# Reshaping a nanobody interface on a Helicobacter aldolase/epimerase domain

The target was a dihydroneopterin aldolase/epimerase domain-containing protein from Helicobacter: MPQSYEIVLENLSTQVIIGTLPSERERAQRVRIEAYICYERDGEAFLDYAQVRESIITHLQQARYYLLEEACDGVVAMLCARFPLITKLTLTLKKPDIFQDCCVGIRKSYP

The starting binder was a 119-residue nanobody: QVQLVESGGGLVQAGGSLRLSCAASGSIKVPLAMGWYRQAPGKQRELVAAILINGYTFYADSVKGRFTISRDNAKNTVYLQMNSLKPGDTAVYYCNLIVLRGFRPGRYWGQGTQVTVSS

The predicted pose of the binder on its target:
Amino acid sequence: MPQSYEIVLENLSTQVIIGTLPSERERAQRVRIEAYICYERDGEAFLDYAQVRESIITHLQQARYYLLEEACDGVVAMLCARFPLITKLTLTLKKPDIFQDCCVGIRKSYP
Amino acid sequence: QVQLVESGGGLVQAGGSLRLSCAASGSIKVPLAMGWYRQAPGKQRELVAAILINGYTFYADSVKGRFTISRDNAKNTVYLQMNSLKPGDTAVYYCNLIVLRGFRPGRYWGQGTQVTVSS
């Protein structure tokens, strides 16, 4: 019988090109990433959280998205394509360094 | 429902080329990605290439530089151009469509098309 599990990725940070401002297109900024990823396991198949982590970082660094909304949609689509065991996920991307008094981000749930 | 029809498989000598096509028909909701997976005898199904709704592409390391995925949105069709084929590329190739649906991503699979690469 399949069993359901959830990968919890919290406090993941990396430097990426993201945003529409000229300075943002020229200089990477810190992005903070949180992901909660449900999968079903049947037999020996499993979802490798190290590969998931690396896939998120690599995709964001290569894609150079303009909007956080675009980045959320792209990472979710990438994860679903690379990891067919995923059944549900929630992704949050934040730009912690753009305002002195708050941390802003975009969250996307899938479905 | 959605139906996926693959075509273009066959027998080819090493170094040759094939082009796979996958046409999607039926009620297509919110597409996220289309792609190609393959399964050799005794092995698990593995990702070969995918194209996301935003146009971004992925390739398995073993096919980078040799295979190219593309999409024709007007025809709801995804293509895989396979060049410089090797015997290790022999497998059943499955088209996959990922859509947003309710509480789960919906995954649709084609019937598979055999690709055989002889030495």

The site centred on a target helix carrying Ala77, Met78, Cys80, Ala81 and Arg82. The binder's Leu32 in CDR1, Leu52 and Phe58 in CDR2, Ile98 in CDR3 and framework Leu47 lay against it. On one flank, binder Asn54 and Tyr56 reached target Tyr65, His59 and Ala63. Binder Tyr37 and Arg107 hydrogen-bonded to the helix backbone and touched target Pro84.

Numbering runs sequentially along each chain and follows no antibody scheme. Nothing was measured experimentally; all structures and binding effects are computational predictions.

## 1. R104F

The first mutant, R104F, was predicted to do essentially nothing to binding. Neither arginine nor phenylalanine at this CDR3 position kept a steady hold on the target. A new backbone hydrogen bond from binder Val99 to target Tyr110 brought no evident benefit, and Arg104 stayed.

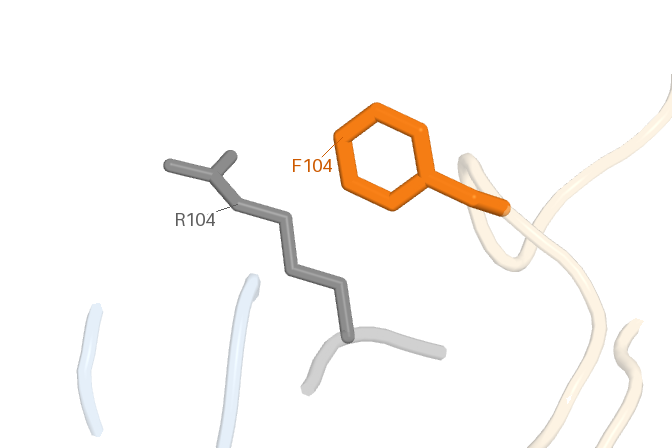
R104F with the old binder laid onto the new pose, the old side chain gray and the new one orange; target residues, blue in these close-ups, are too distant to be drawn. Dashes in these pictures mark polar contacts in a single prediction; the discussion ignores those that don't recur across predictions.

## 2. F58L/L100I

The binder with F58L/L100I was a far stronger predicted hit and became the working design. Leu58 kept the phenylalanine's contacts with target Met78 and Arg82 using a smaller side chain. In CDR3, Ile100 reached target Tyr110, where leucine had found no steady partner, and binder Leu32 added target Cys80. A better hydrophobic fit is plausible, though either replacement could have supplied it.

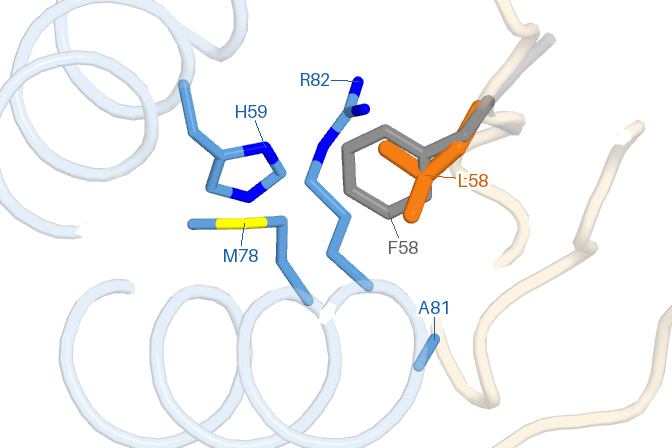
F58L beside target His59, Met78, Ala81 and Arg82.

## 3. Y56V/L58K

Relative to the working design, Y56V/L58K made the predicted interaction far weaker. Tyr56 had rested on target His59 and Ala63 and hydrogen-bonded to Gln62, while Leu58 covered target Met78 and Arg82. The mutant could not be placed reliably. Valine has less reach and lysine would bring positive charge near that arginine, so both were suspect.

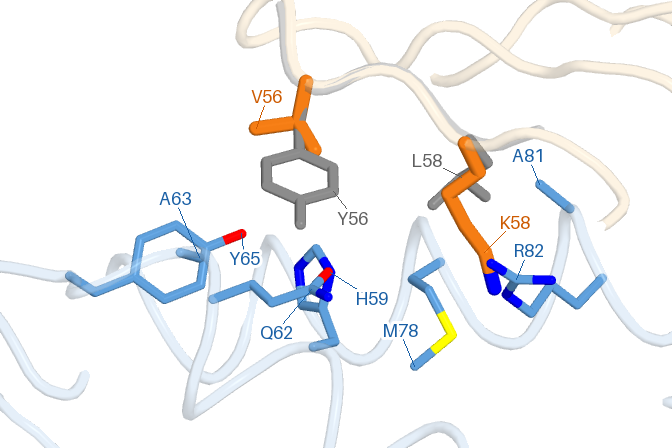
Y56V/L58K laid onto the earlier design's pose, near target His59, Gln62, Ala63, Met78 and Arg82.

## 4. L52Y/R104Q

L52Y/R104Q fell far short of the working design in predicted binding, again leaving the pose uncertain. Leu52 had sat against target Ala77 and Met78, whereas Arg104 only grazed target Pro111. Crowding of the helix by tyrosine seems the likelier cause, but it was not tested alone.

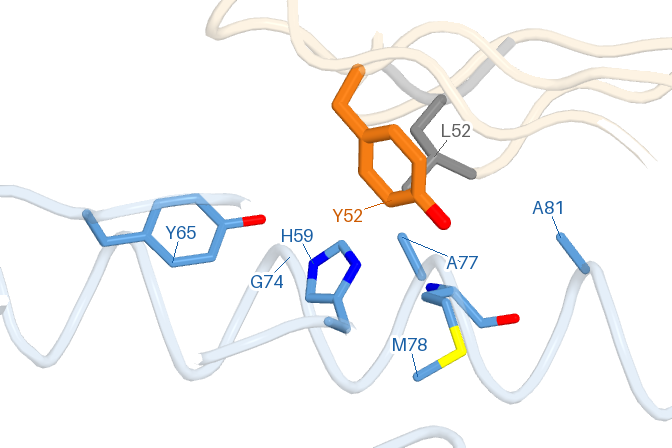
L52Y among target Tyr65, Gly74, Ala77 and Met78.

## 5. N54S/I98P

With N54S/I98P, predicted binding stayed about level, and neither replacement was kept. The shorter Ser54 lost asparagine's hydrogen bond to target Tyr65, while Pro98 preserved isoleucine's contacts with target Cys80 and Ala81. Binder Val99 took over target Ala77, Cys80 and Tyr110 from binder Leu32, so one aliphatic group apparently stood in for another.

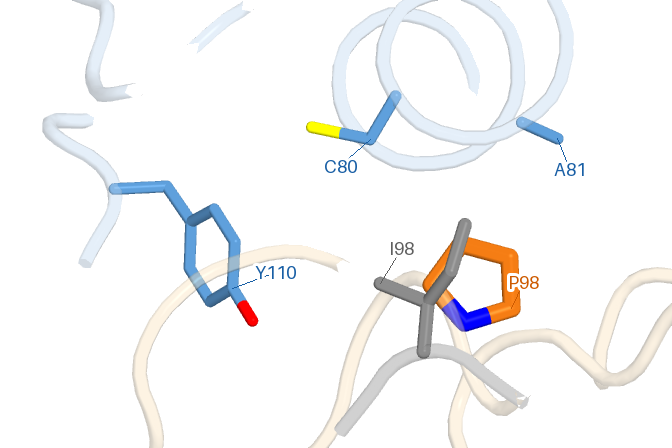
I98P beside target Cys80, Ala81 and Tyr110.

## 6. L58Y/R107S

The prediction for L58Y/R107S was a large drop in binding, with no dependable pose. Arg107 had hydrogen-bonded to the backbone of target Cys80, Phe83 and Pro84, a span that serine is too short to cover. Tyrosine also added bulk where Leu58 had met target Met78 and Arg82. The two effects could not be separated.

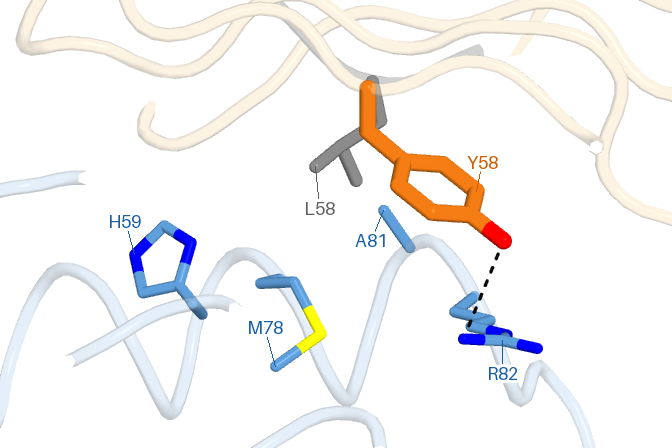
L58Y near target His59, Met78, Ala81 and Arg82.

## 7. L32M

The L32M binder was a stronger predicted hit and became the working design. Met32 gave up leucine's contacts with target Ala77, Cys80 and Tyr110 and lay against Asp73 instead. Binder Ile100 picked up target Ala77, and binder Arg101 formed a salt bridge with target Asp73. The gain may have come from this resettling of CDR3 as much as from methionine's own contact.

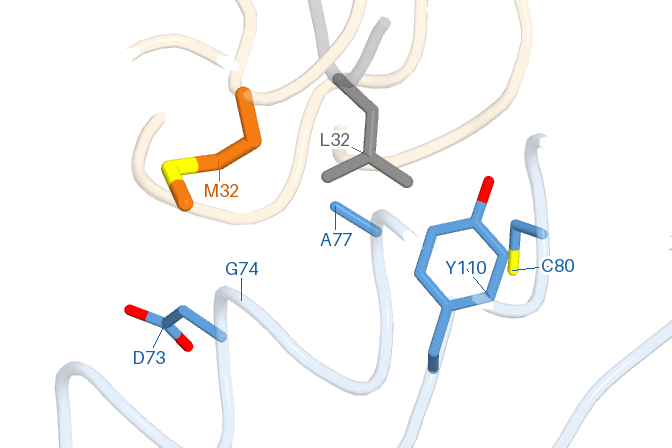
L32M with target Asp73, Ala77, Cys80 and Tyr110.

## 8. I100Y/R101L

Against the new working design, I100Y/R101L weakened the predicted interaction. Ile100 had nestled among target Asp73, Val76, Ala77 and Tyr110; tyrosine touched only Pro111. Leu101 could not replace the salt bridge to target Asp73 and had no steady contact. The pose shifted, and either the added bulk or the lost charge could have been responsible.

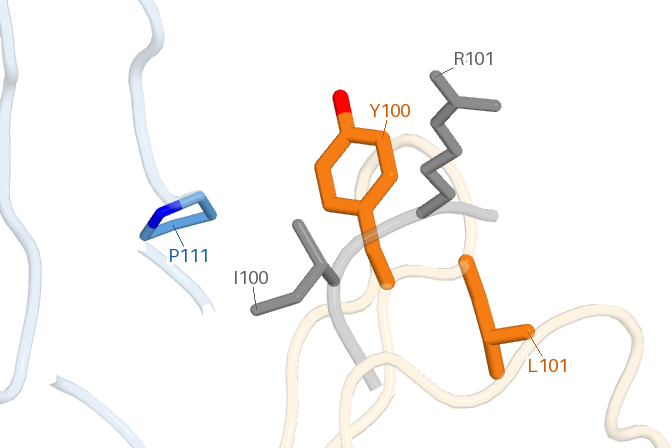
I100Y/R101L near target Pro111, with the old binder laid onto the new pose.

## 9. R107Y

R107Y underperformed the working design in predicted binding. Tyrosine still touched target Cys80 and Pro84, but of arginine's hydrogen bonds to the backbone of target Cys80, Phe83 and Ile86, it kept only the last. The pose moved and binder Arg101 lost its salt bridge. A single hydroxyl seemed a poor substitute for a guanidinium group with several donors.

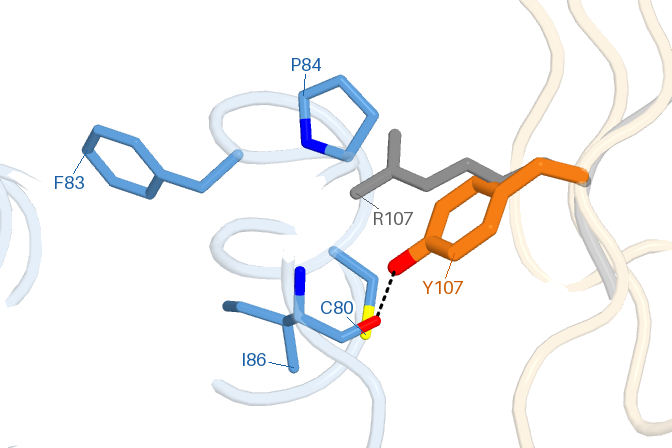
R107Y with target Cys80, Phe83, Pro84 and Ile86, the old binder laid onto the new pose.

## 10. L58D/P105V

On making L58D/P105V, predicted binding went down sharply. Asp58 formed a salt bridge with target Arg82 but abandoned Met78. In CDR3, Val105 touched target Tyr110 in place of proline's partner, Pro111, and binder Arg101 again lost its salt bridge. The new ion pair may not have repaid the lost hydrophobic contact, although valine could share the blame.

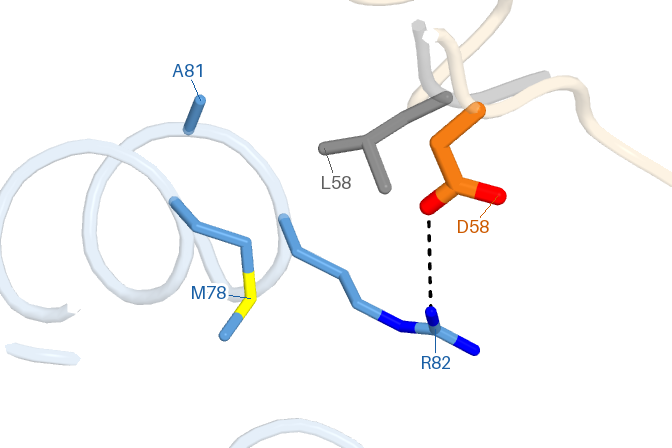
L58D beside target Met78, Ala81 and Arg82.

## 11. Y56F

Y56F was predicted to leave binding much as it was. Phenylalanine retained tyrosine's contacts with target His59 and Gln62 and added Ala63. The hydroxyl therefore looked dispensable, but removing it offered no clear advantage, and Tyr56 remained.

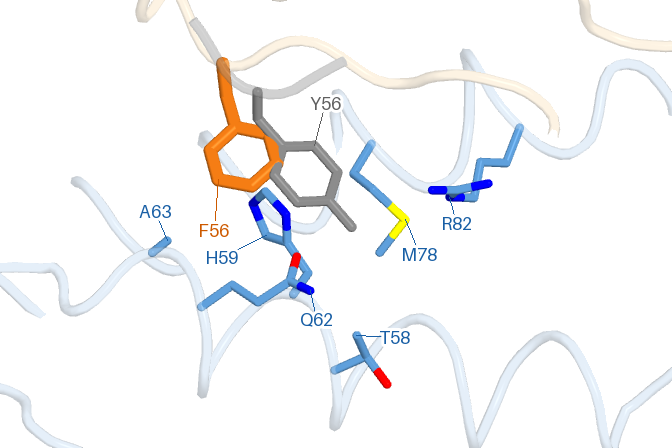
Y56F against target His59, Gln62 and Ala63.

## 12. L52T/Y56W

The L52T/Y56W binder was a far weaker predicted hit than the working design. Thr52 touched target Ala77 but lost leucine's contact with Met78. Trp56 kept target His59 and Gln62 and added Ala63, while binder Arg101 lost its salt bridge. A small polar residue may cover the helix poorly, though the bulky indole could also have disturbed the fit.

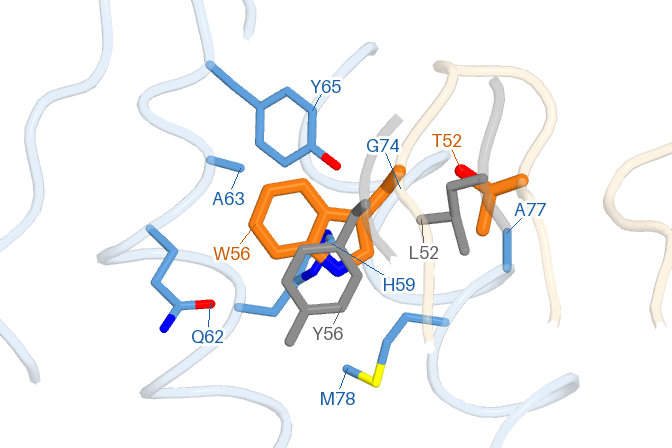
L52T/Y56W with target His59, Gln62, Ala63, Ala77 and Met78.

## 13. G106H/R107L

Compared with the working design, G106H/R107L made the modelled interaction far weaker. His106 lost glycine's backbone hydrogen bond to target Tyr110. Leu107, with no side-chain donors, lost arginine's hydrogen bonds and merely brushed target Pro84 and Tyr110. The pose shifted, consistent with CDR3 losing neighbouring anchors at once.

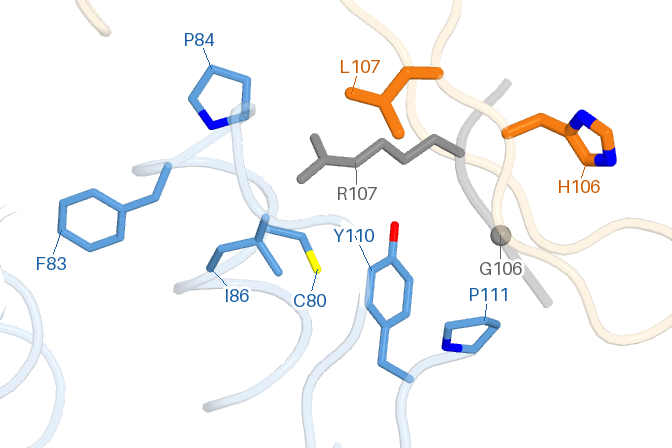
G106H/R107L near target Cys80, Phe83, Pro84, Ile86 and Tyr110.

## 14. Y56L/I100L

Y56L/I100L roughly matched the working design in predicted binding and was not carried forward. Leu56 traded target His59 and Gln62 for Ala63. Leu100 kept target Asp73, Val76 and Tyr110 but let go of Ala77. Unless opposing effects cancelled, both positions allowed some latitude among hydrophobic side chains.

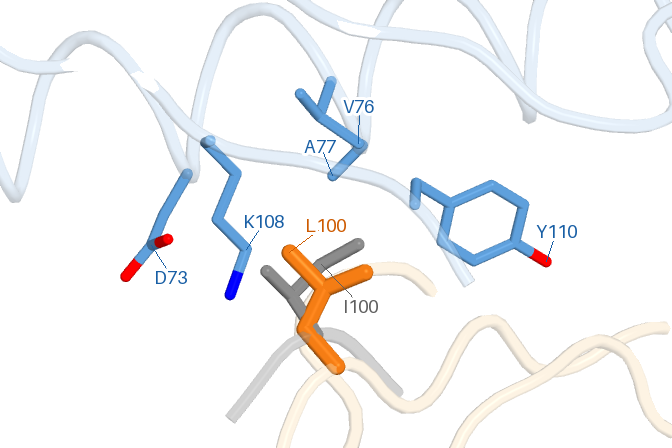
I100L among target Asp73, Val76, Ala77 and Tyr110.

## 15. M32L/P105I

With M32L/P105I, predicted binding rose greatly, giving a new working design. Leu32 left target Asp73 and returned to Ala77, Cys80 and Tyr110. Where proline had touched target Pro111, Ile105 lay against Cys80, Thr87 and Tyr110 and made a main-chain hydrogen bond with Thr87. The pose shifted, and binder Arg101 gave up its salt bridge.

Because Leu32 was a reversion, this mutant differed from the lower-ranked mutant 2 only by P105I, which isolates the benefit of isoleucine in that background. It offers both a branched hydrophobic side chain and the backbone NH that proline lacks, and both probably suited the target strand.

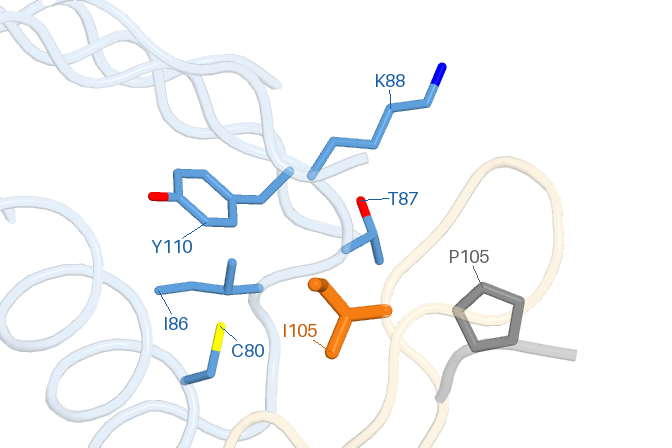
P105I with target Cys80, Thr87 and Tyr110, the old binder laid onto the new pose.

## 16. L58F

Restoring phenylalanine with L58F was predicted to reduce binding. The ring kept target Met78 and added Ala81 and Arg82, but binder Leu52, Ile53 and Asn54 lost nonpolar contacts with target Gly74, Asp73 and Tyr65, respectively. Extra bulk here seemed to unseat the rest of CDR2, suggesting that F58L had helped in mutant 2.

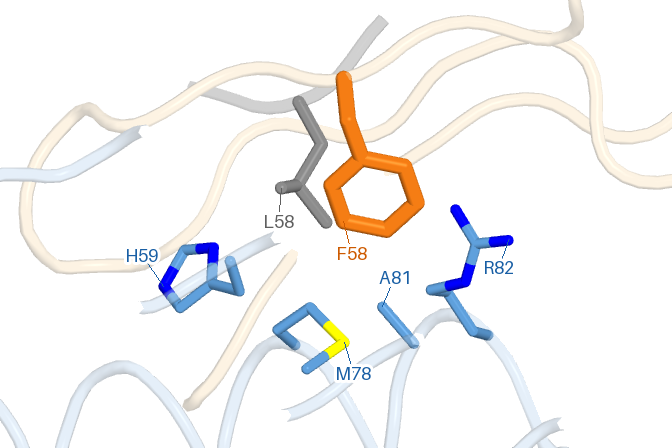
L58F beside target Met78, Ala81 and Arg82.

## 17. R107K

The R107K binder was a weaker predicted hit than the working design. Lysine kept the charge and the hydrogen bonds to the backbone of target Pro84 and Ile86, but lost those to Cys80 and Phe83. Positive charge alone was apparently insufficient without arginine's broad spread of donors.

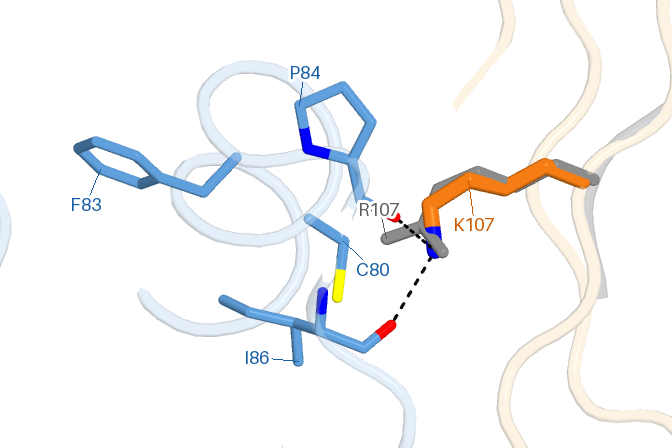
R107K with target Cys80, Phe83, Pro84 and Ile86.

## 18. F103G

F103G made the predicted interaction neither clearly stronger nor weaker, and Phe103 stayed. Its ring had leaned on target Lys88, whereas glycine only skimmed Lys88 and Pro111. That CDR3 contact seemed to contribute little.

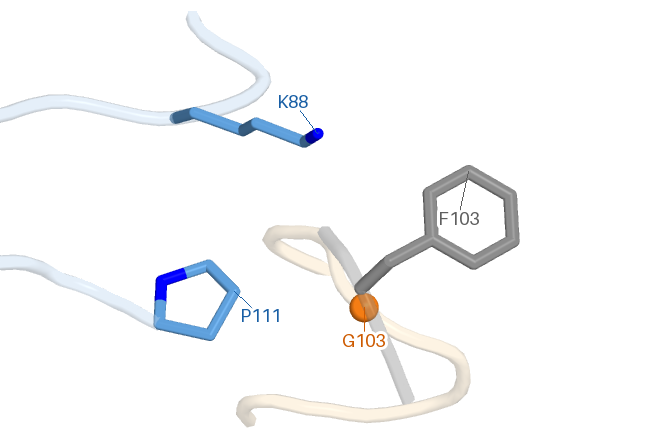
F103G near target Lys88 and Pro111.

## 19. N54D

N54D fell below the working design in predicted binding. Aspartate kept the hydrogen bond to target Tyr65 but lost the close fit against it and the bond to the backbone of Glu70. Neighbouring binder Leu52 and Ile53 also lost contacts. A carboxylate cannot donate as an amide does, and its charge may have been unwelcome near target Glu70 and Asp73.

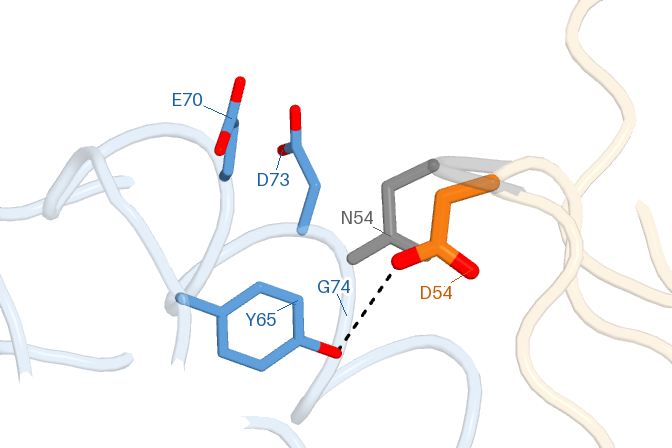
N54D with target Tyr65, Glu70, Asp73 and Gly74.

## What the predictions favor at this site

The best design was mutant 15, which carried F58L/L100I/P105I relative to the start, with far better predicted binding and a confidently modelled interface.

Its sequence was: QVQLVESGGGLVQAGGSLRLSCAASGSIKVPLAMGWYRQAPGKQRELVAAILINGYTLYADSVKGRFTISRDNAKNTVYLQMNSLKPGDTAVYYCNLIVIRGFRIGRYWGQGTQVTVSS

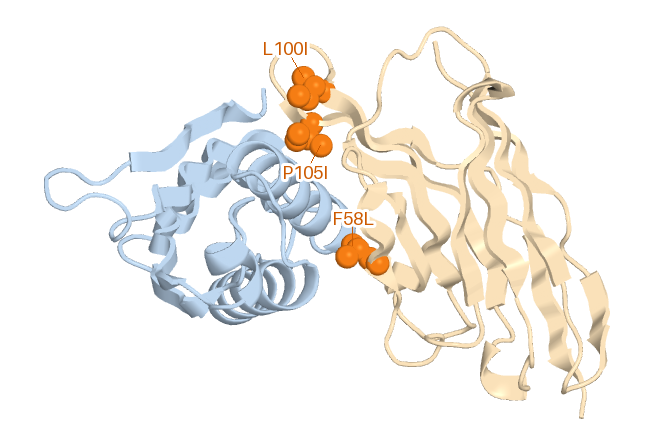
The final complex, target pale blue and binder pale orange, with side chains that differ from the start shown as orange spheres.

The predictions favor moderately sized aliphatic residues over the central helix and adjoining strands. That means leucine at binder positions 52 and 58 for target Met78, and Leu32 with Ile105 for target Cys80 and Tyr110, with Ile98 and Ile100 alongside. Position 105 also appears to benefit from a backbone NH facing target Thr87.

Around this patch, they favor well-placed hydrogen-bond donors: binder Arg107 for the target backbone from Cys80 to Ile86, and neutral binder Asn54 for target Tyr65 and Glu70. Binder positions 56 and 103 looked more forgiving. Binder Arg104 ended in a salt bridge with target Glu40, but its value in that pose was untested.

The clearest things to avoid are phenylalanine at 58, aspartate at 54 and replacing Arg107, even with lysine. Charge or tyrosine at 58, and tyrosine or threonine at 52, also look unfavorable, although those were seen only in double mutants.